What stands out at this site is an exposed phenylalanine on a target helix, sitting right after a proline and a few residues ahead of a run of lysines. Next to it are a short strand and a glycine-rich loop, so a binder has to satisfy a greasy patch and a lot of positive charge at once. The target is an N-acetyltransferase domain-containing protein from Bacteroidota, and the binder is a 91-residue helical minibinder.

Target sequence: MEIKHFNGDKKGQFEAFSDEEKAGLMTYKWYDDHCITIDHTEVYSSFEGKGVGKKLIVEGVAYARKNDLKIRPTCPFAKKYLERTSDYDDVLY
Starting binder sequence: GNYLEDNMSMRDVMQIYAFVADDDDEDFVLDVFIDYAEGEVARAQGSDDVSDEEVEEVLDEVVRRLEARYGADFSELREALLERFRERRAQ

Predicted structure:
């Protein structure tokens, strides 16, 4: 499974692909120069139960760590996933 | 939790499961279900002092929704879920 990342001036997204087929999406908006808000996640029905969301959020965390960013998780998945453990405290806003 | 905090809906819970279900972190999924169920009971009665029996009823509904959505047997997950819930309540 491959993750493609687009980052724009005001928003961005991570897209998950399996064999060129789109499996899921995680979007964010820039909150300020050092913080993104992860506000939406979705998985296509044929890819449910295959760990797409974990792959997307892990990629988002890696992006934040590499670029010294904080994450405001407002979608239910991102909020629960990042807040359940102290492992992500370095990137939580 | 605090019943005045933002809480997940059943739709949110089902979406989280769909997103992570083949994940080796079983405890995360179980904790999401338990947090949801405790929140639902707390919100319905207006306090965080929730009974185990009422929470277990909501957990059973989550399992029934999984069975309906995926057309599959979730009895093994149900056992793990109830075991995890009771462990959390004993702490």
């Amino acid at each position: 499974m491959e993750i493609k990342h687009f980052n724009g001036d005001k928003k961005g997204q991570f897209e998950a692909f399996s064999d060129e087929e789109k499996a899921g999406l995680m979007t964010y908006k820039w909150y300020d120069d050092h913080c993104i808000t992860i506000d939406h996640t979705e998985v296509y029905s044929s890819f449910e139960g295959k760990g797409v969301g974990k792959k997307l959020i892990v990629e988002g965390v890696a992006y934040a760590r590499k670029n010294d960013l904080k994450i405001r998780p407002t979608c239910p998945f991102a909020k629960k996933y990042l807040e359940r453990t102290s492992d992500y405290d370095d990137v939580l806003y | 939790g605090n019943y005045l905090e933002d809480n997940m809906s059943m739709r949110d819970v089902m979406q989280i499961y769909a997103f992570v279900a083949d994940d080796d972190d079983e405890d995360f999924v179980l904790d999401v279900f338990i947090d949801y169920a405790e929140g639902e009971v707390a919100r319905a009665q207006g306090s965080d002092d929730v009974s185990d029996e009422e929470v277990e009823e909501v957990l059973d509904e989550v399992v029934r929704r999984l069975e309906a959505r995926y057309g599959a047997d979730f009895s093994e997950l149900r056992e793990a879920l109830l075991e995890r819930f009771r462990e959390r309540r004993a702490q």

That phenylalanine is F77, after P76 and before K79 and K80. The strand contributes T41, E42 and V43, the loop E48 to G51, and the helix after it V52, G53 and K54. The structures here are all computed, and so are the effects: each is read from the interface score of a structure prediction model, and no experiment backs any of them.

I compare each mutant with the baseline, meaning the best design so far. Try calling each one from the mutation alone.

The first mutant is D12L + A18G + A21R, and its predicted binding is greatly reduced, so the starting design remains the baseline. There, binder D12 and A18 sit on helix 1, against the target's P76 and E48 respectively, and A18's backbone also H-bonds to G49. A21, in the next loop, only grazes G49. The mutant gets no reliable pose, so its contacts can't be read. Charge may contribute, since the mutant loses an acid and gains a base on a lysine-rich face, but the three mutations can't be separated.

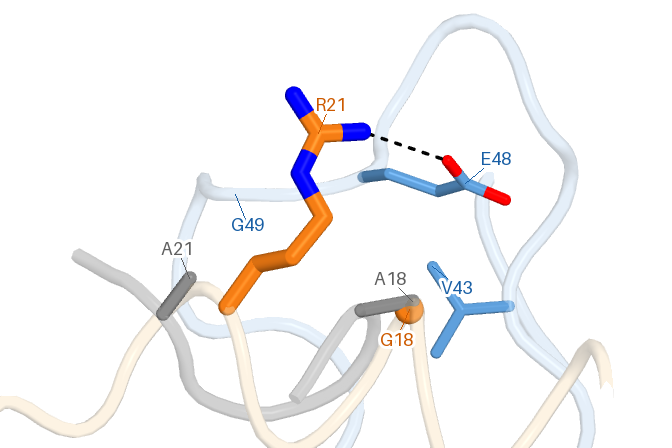
Close-up of A18G and A21R, with the old side chains in gray, the new ones in orange and the target's V43, E48 and G49 in blue. Here and below, any dashes link polar atoms that lie close in one sampled model; the description keeps to bonds found in a majority of the models.

Next comes L4P + F28M, which is expected to be a stronger binder and becomes the baseline. Position 4 is in a loop with no steady target contact before or after. On helix 2, F28 covers the target's K80, Y81 and R84, while M28 keeps only Y81. Elsewhere, the backbone of binder F19 gains an H-bond with K54. The contacts don't clearly explain the gain, and neither mutation can claim it alone.

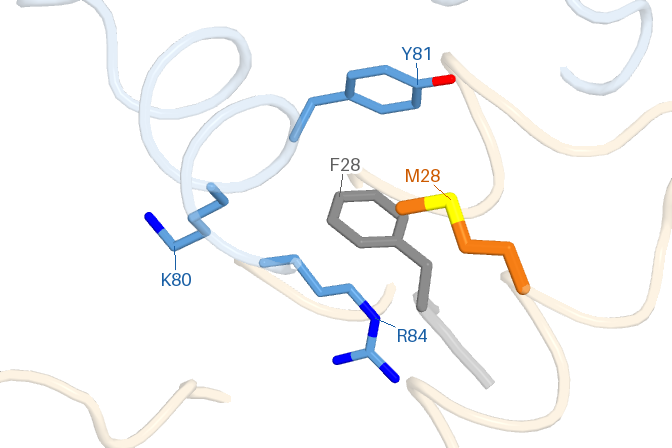
Close-up of F28M, with the target's K80, Y81 and R84.

F19N is a single mutation on helix 1, and it leaves predicted binding far lower; the baseline stands. F19 lies across the target's T41, E42, V43 and F77. N19 still touches V43, G53 and F77 but loses T41 and E42, along with the backbone H-bond to K54. The likely reason is polarity: an amide is a poor match for a greasy pocket lined by V43 and F77.

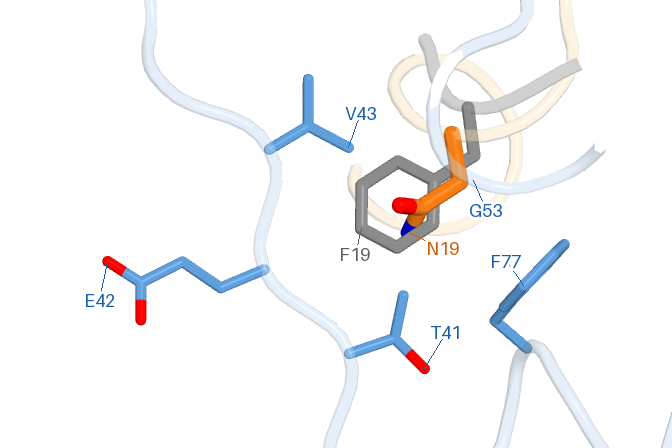
Close-up of F19N, with the target's T41, E42, V43, G53 and F77.

A18G, now on its own, is expected to be a far weaker binder, and the baseline doesn't change. A18 touches the target's E48 with its side chain and H-bonds to G49 through its backbone. With glycine the model finds no pose it trusts. Glycine has no side chain to offer E48 and makes a helix more flexible, which probably hurts here.

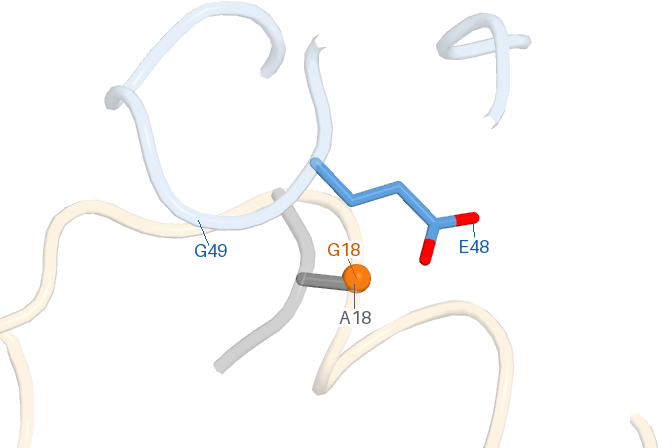
Close-up of A18G, with the target's E48 and G49.

With M8L + F19L + M28F, predicted binding is improved, and this mutant is the new baseline. L8, in the loop before helix 1, now rests on the target's K80, which M8 only grazed. L19 keeps the contacts of F19 with T41, E42, V43 and F77 and adds G53. F28 is back on K80, Y81 and R84, and binder D35 regains a salt bridge with K80. Leucine is smaller than phenylalanine but still greasy, so it may simply suit the pocket, though the three mutations arrive together and share the credit.

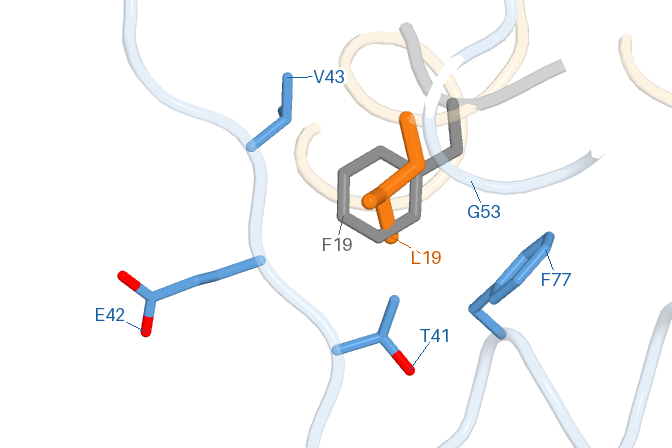
Close-up of F19L, with the target's T41, E42, V43, G53 and F77.

V20I + R69D leaves predicted binding about unchanged, and the baseline is kept. V20, in the loop after helix 1, touches the target's G53 and F77; I20 swaps G53 for K54 and Y81 and keeps F77. On helix 3, R69 has a salt bridge with E48, and D69 has no steady contact at all. Perhaps the larger I20 makes up for the lost charge pair, but the pair of mutations can't show that.

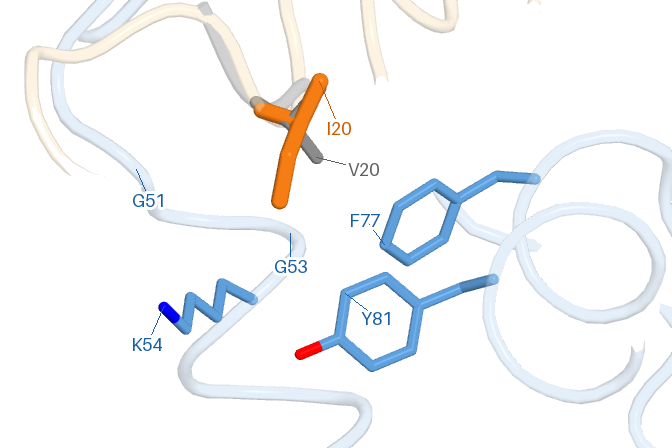
Close-up of V20I, with the target's G51, G53, K54, F77 and Y81.

A18G comes up again, this time with L8, L19 and F28 around it, and it is still expected to be a much weaker binder. The baseline holds. As before, alanine's contact with the target's E48 and its backbone H-bond to G49 give way to a pose too uncertain to read. The changed neighbors don't rescue glycine, which fits a need for a small side chain here.

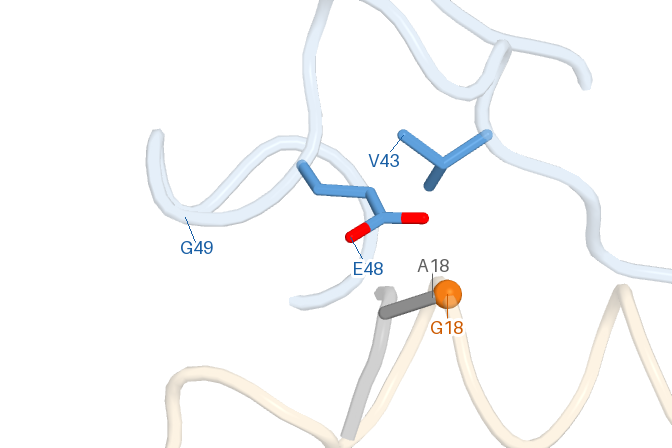
Close-up of A18G, with the target's V43, E48 and G49.

L19V + D27S + Y70I sharply reduces predicted binding, so it isn't carried forward. V19 still reaches the target's T41, V43 and F77 but drops E42 and G53. S27, on helix 2, gains an H-bond to R84, which D27 only grazed. On helix 3, I70 can't make the H-bond that Y70 has to E48, and A18's backbone loses G49. Valine's shorter side chain probably fills the pocket less well, but the blame stays shared.

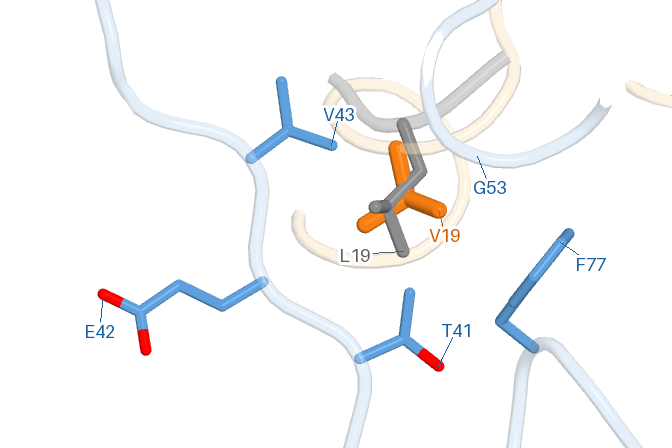
Close-up of L19V, with the target's T41, E42, V43, G53 and F77.

For E5Y, predicted binding is essentially unchanged, and the baseline stays. E5 is in the loop at the start of the binder and just grazes the target's K79; Y5 has no steady contact. V20 also lets go of G53. The simplest reading is that position 5 sits too far out to matter much.

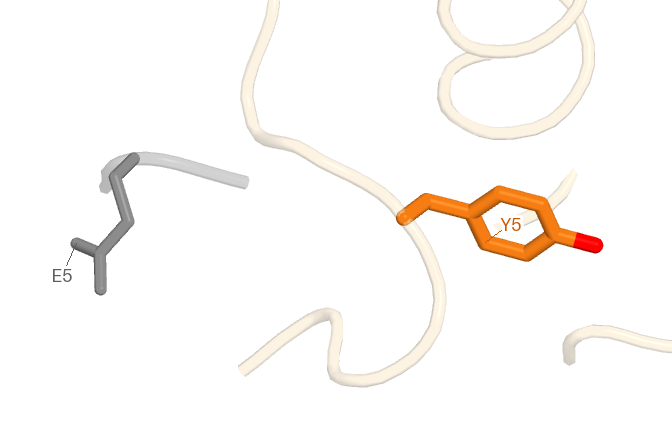
Close-up of E5Y, with the old binder laid onto the new pose and no target residue close enough to be drawn.

L8Y is expected to be a weaker binder, and the baseline is retained. Both L8 and Y8 rest on the target's K80, and the only listed loss is V20's contact with G53. E5Y loses that one too at no cost, so the contacts don't really explain this drop. Tyrosine's extra bulk or its hydroxyl may fit poorly.

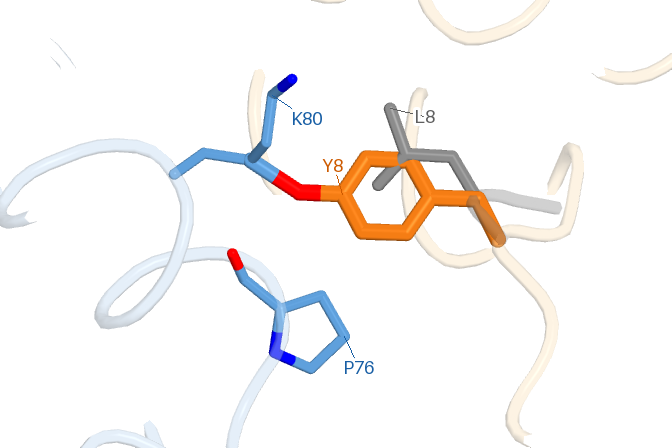
Close-up of L8Y, with the target's P76 and K80.

A18N also has reduced predicted binding, and it is set aside. On paper it looks good: N18 keeps the contact with the target's E48 and the backbone H-bond to G49, and adds an H-bond to E48. So the contacts don't account for the loss. One possibility is that a larger, polar side chain is awkward where alanine fits neatly.

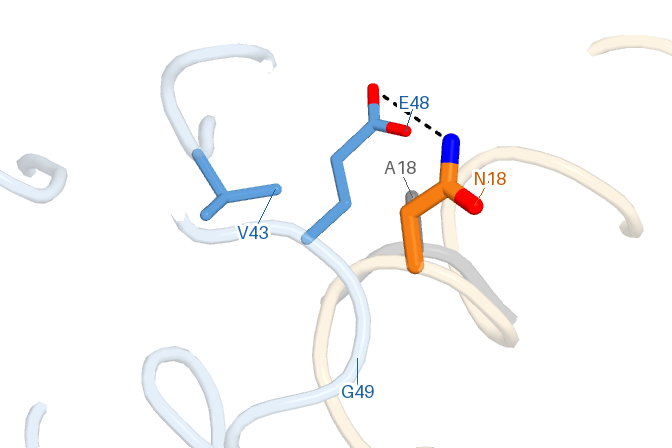
Close-up of A18N, with the target's V43, E48 and G49.

M14L + L19A + R69K is another mutant expected to bind more weakly, and the baseline remains. Position 14, on helix 1, has no steady target contact either way, and K69 keeps the salt bridge with the target's E48. The visible change is at 19, where alanine touches only F77 and loses T41, E42, V43 and G53. Too small a side chain there is the likely problem, though the mutations aren't tested apart.

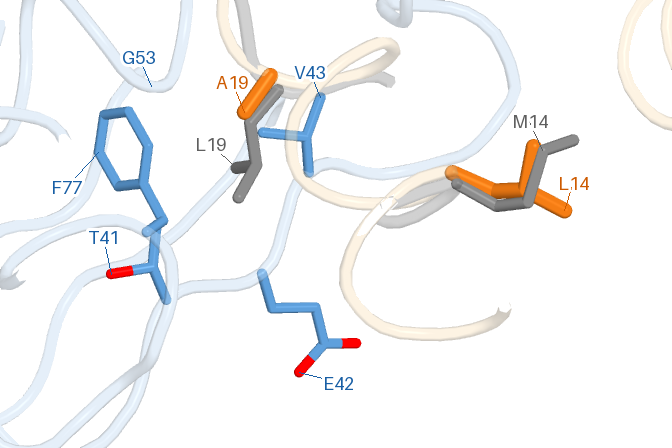
Close-up of L19A and M14L, with the target's T41, E42, V43, G53 and F77.

D12I + D35W cuts predicted binding heavily, and the baseline stays put. D12 rests on the target's P76 from helix 1, and D35 forms a salt bridge with K80 from helix 2. The mutant has no dependable pose to compare. Losing two negative charges beside lysines is a reasonable suspect, but which loss matters more is unknown.

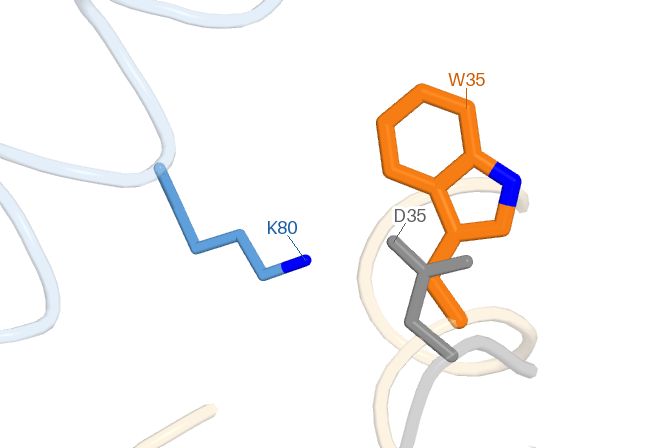
Close-up of D35W, laid onto the earlier design's pose, with the target's K80.

A18M + L19H is expected to be a far weaker binder as well, so nothing moves forward. M18 keeps the contact with the target's E48 and the backbone H-bond to G49. H19 keeps every side-chain contact of L19 and adds an H-bond to T41, losing only the backbone H-bond to V52. Those contacts don't explain such a large drop; a polar ring in a greasy pocket may be part of it.

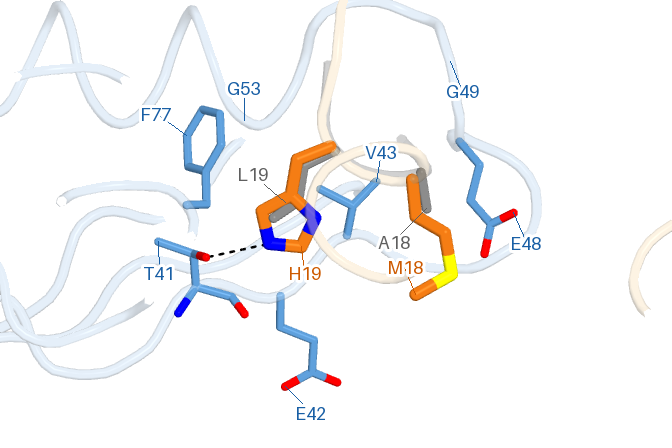
Close-up of L19H and A18M, with the target's T41, E42, V43, E48, G49, G53 and F77.

A18G + E54A has strongly reduced predicted binding, and the baseline persists. E54, on helix 3, has no steady target contact, and neither does A54. G18 does get a readable pose this time, but it only grazes the target's E48 and G49. Since A18G alone does as badly on this same baseline, the missing alanine side chain is the natural suspect.

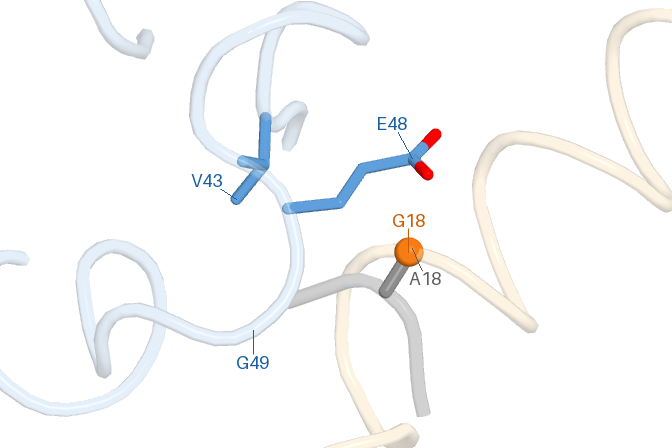
Close-up of A18G, with the target's V43, E48 and G49.

A21N improves predicted binding and becomes the baseline. A21 meets the target's K50 only through a backbone H-bond, whereas N21 rests its side chain on K50. V20 loses G53 and F77 in exchange. A polar side chain probably suits a lysine in a solvent-facing loop better than a methyl group does.

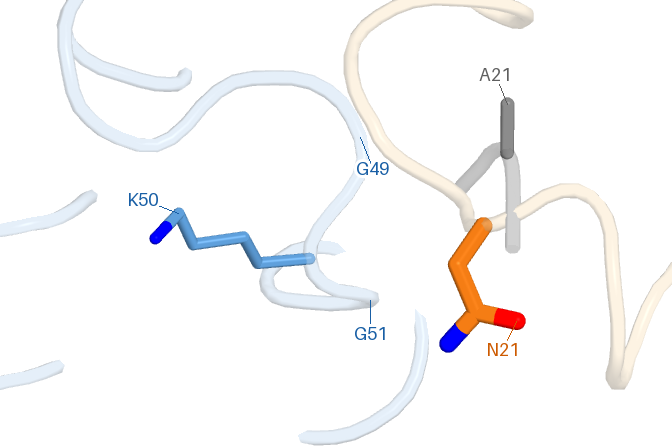
Close-up of A21N, with the target's G49, K50 and G51.

D22P, one residue along the same loop, is expected to be a stronger binder and takes over as the baseline. D22 has no steady contact in the previous baseline, while P22 rests on the target's G49, and V20 gets F77 back. Proline is nonpolar and rigid, which may help this loop settle against the glycine.

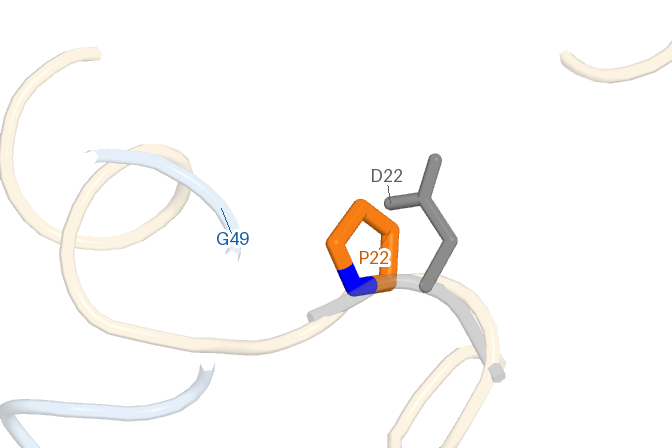
Close-up of D22P, with the target's G49.

That last mutant is the best overall, with predicted binding far better than the starting design's. It carries L4P, M8L, F19L, A21N and D22P.

Final binder sequence: GNYPEDNLSMRDVMQIYALVNPDDDEDFVLDVFIDYAEGEVARAQGSDDVSDEEVEEVLDEVVRRLEARYGADFSELREALLERFRERRAQ

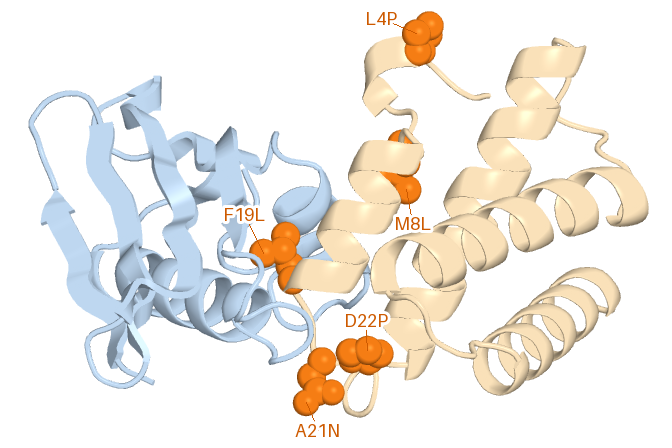
The whole final complex, with the target in pale blue, the binder in pale orange and the side chains that differ from the start as orange spheres.

So what does this target want? Above all, the predictions favor a greasy, mid-sized side chain at binder position 19, against V43, G53 and F77. Leucine sits in the best design and phenylalanine also works, while asparagine fails alone and valine, alanine and histidine fail in company. Position 18 should stay alanine: glycine fails every time, asparagine is worse, and methionine fails alongside L19H.

Around the lysines, the predictions favor acids. D35 pairs with K80 and D25 with K54 in the final model, and D31 pairs with the target's R84. D12 is best left alone too, though its replacements were only tried in combinations. One blemish remains: the binder's own R84 sits close to the target's R84, like charge near like.

Leucine at 8 is preferred to tyrosine over K80. In the loop after helix 1, asparagine at 21 suits K50 and proline at 22 suits G49. Position 28 accepts phenylalanine or methionine, and position 5 hardly matters. R69 and Y70 both reach E48, but how much they contribute is unclear, since R69D costs nothing when paired with V20I. And don't just count contacts: A18N and L19H both gain an H-bond in mutants that are predicted to bind worse.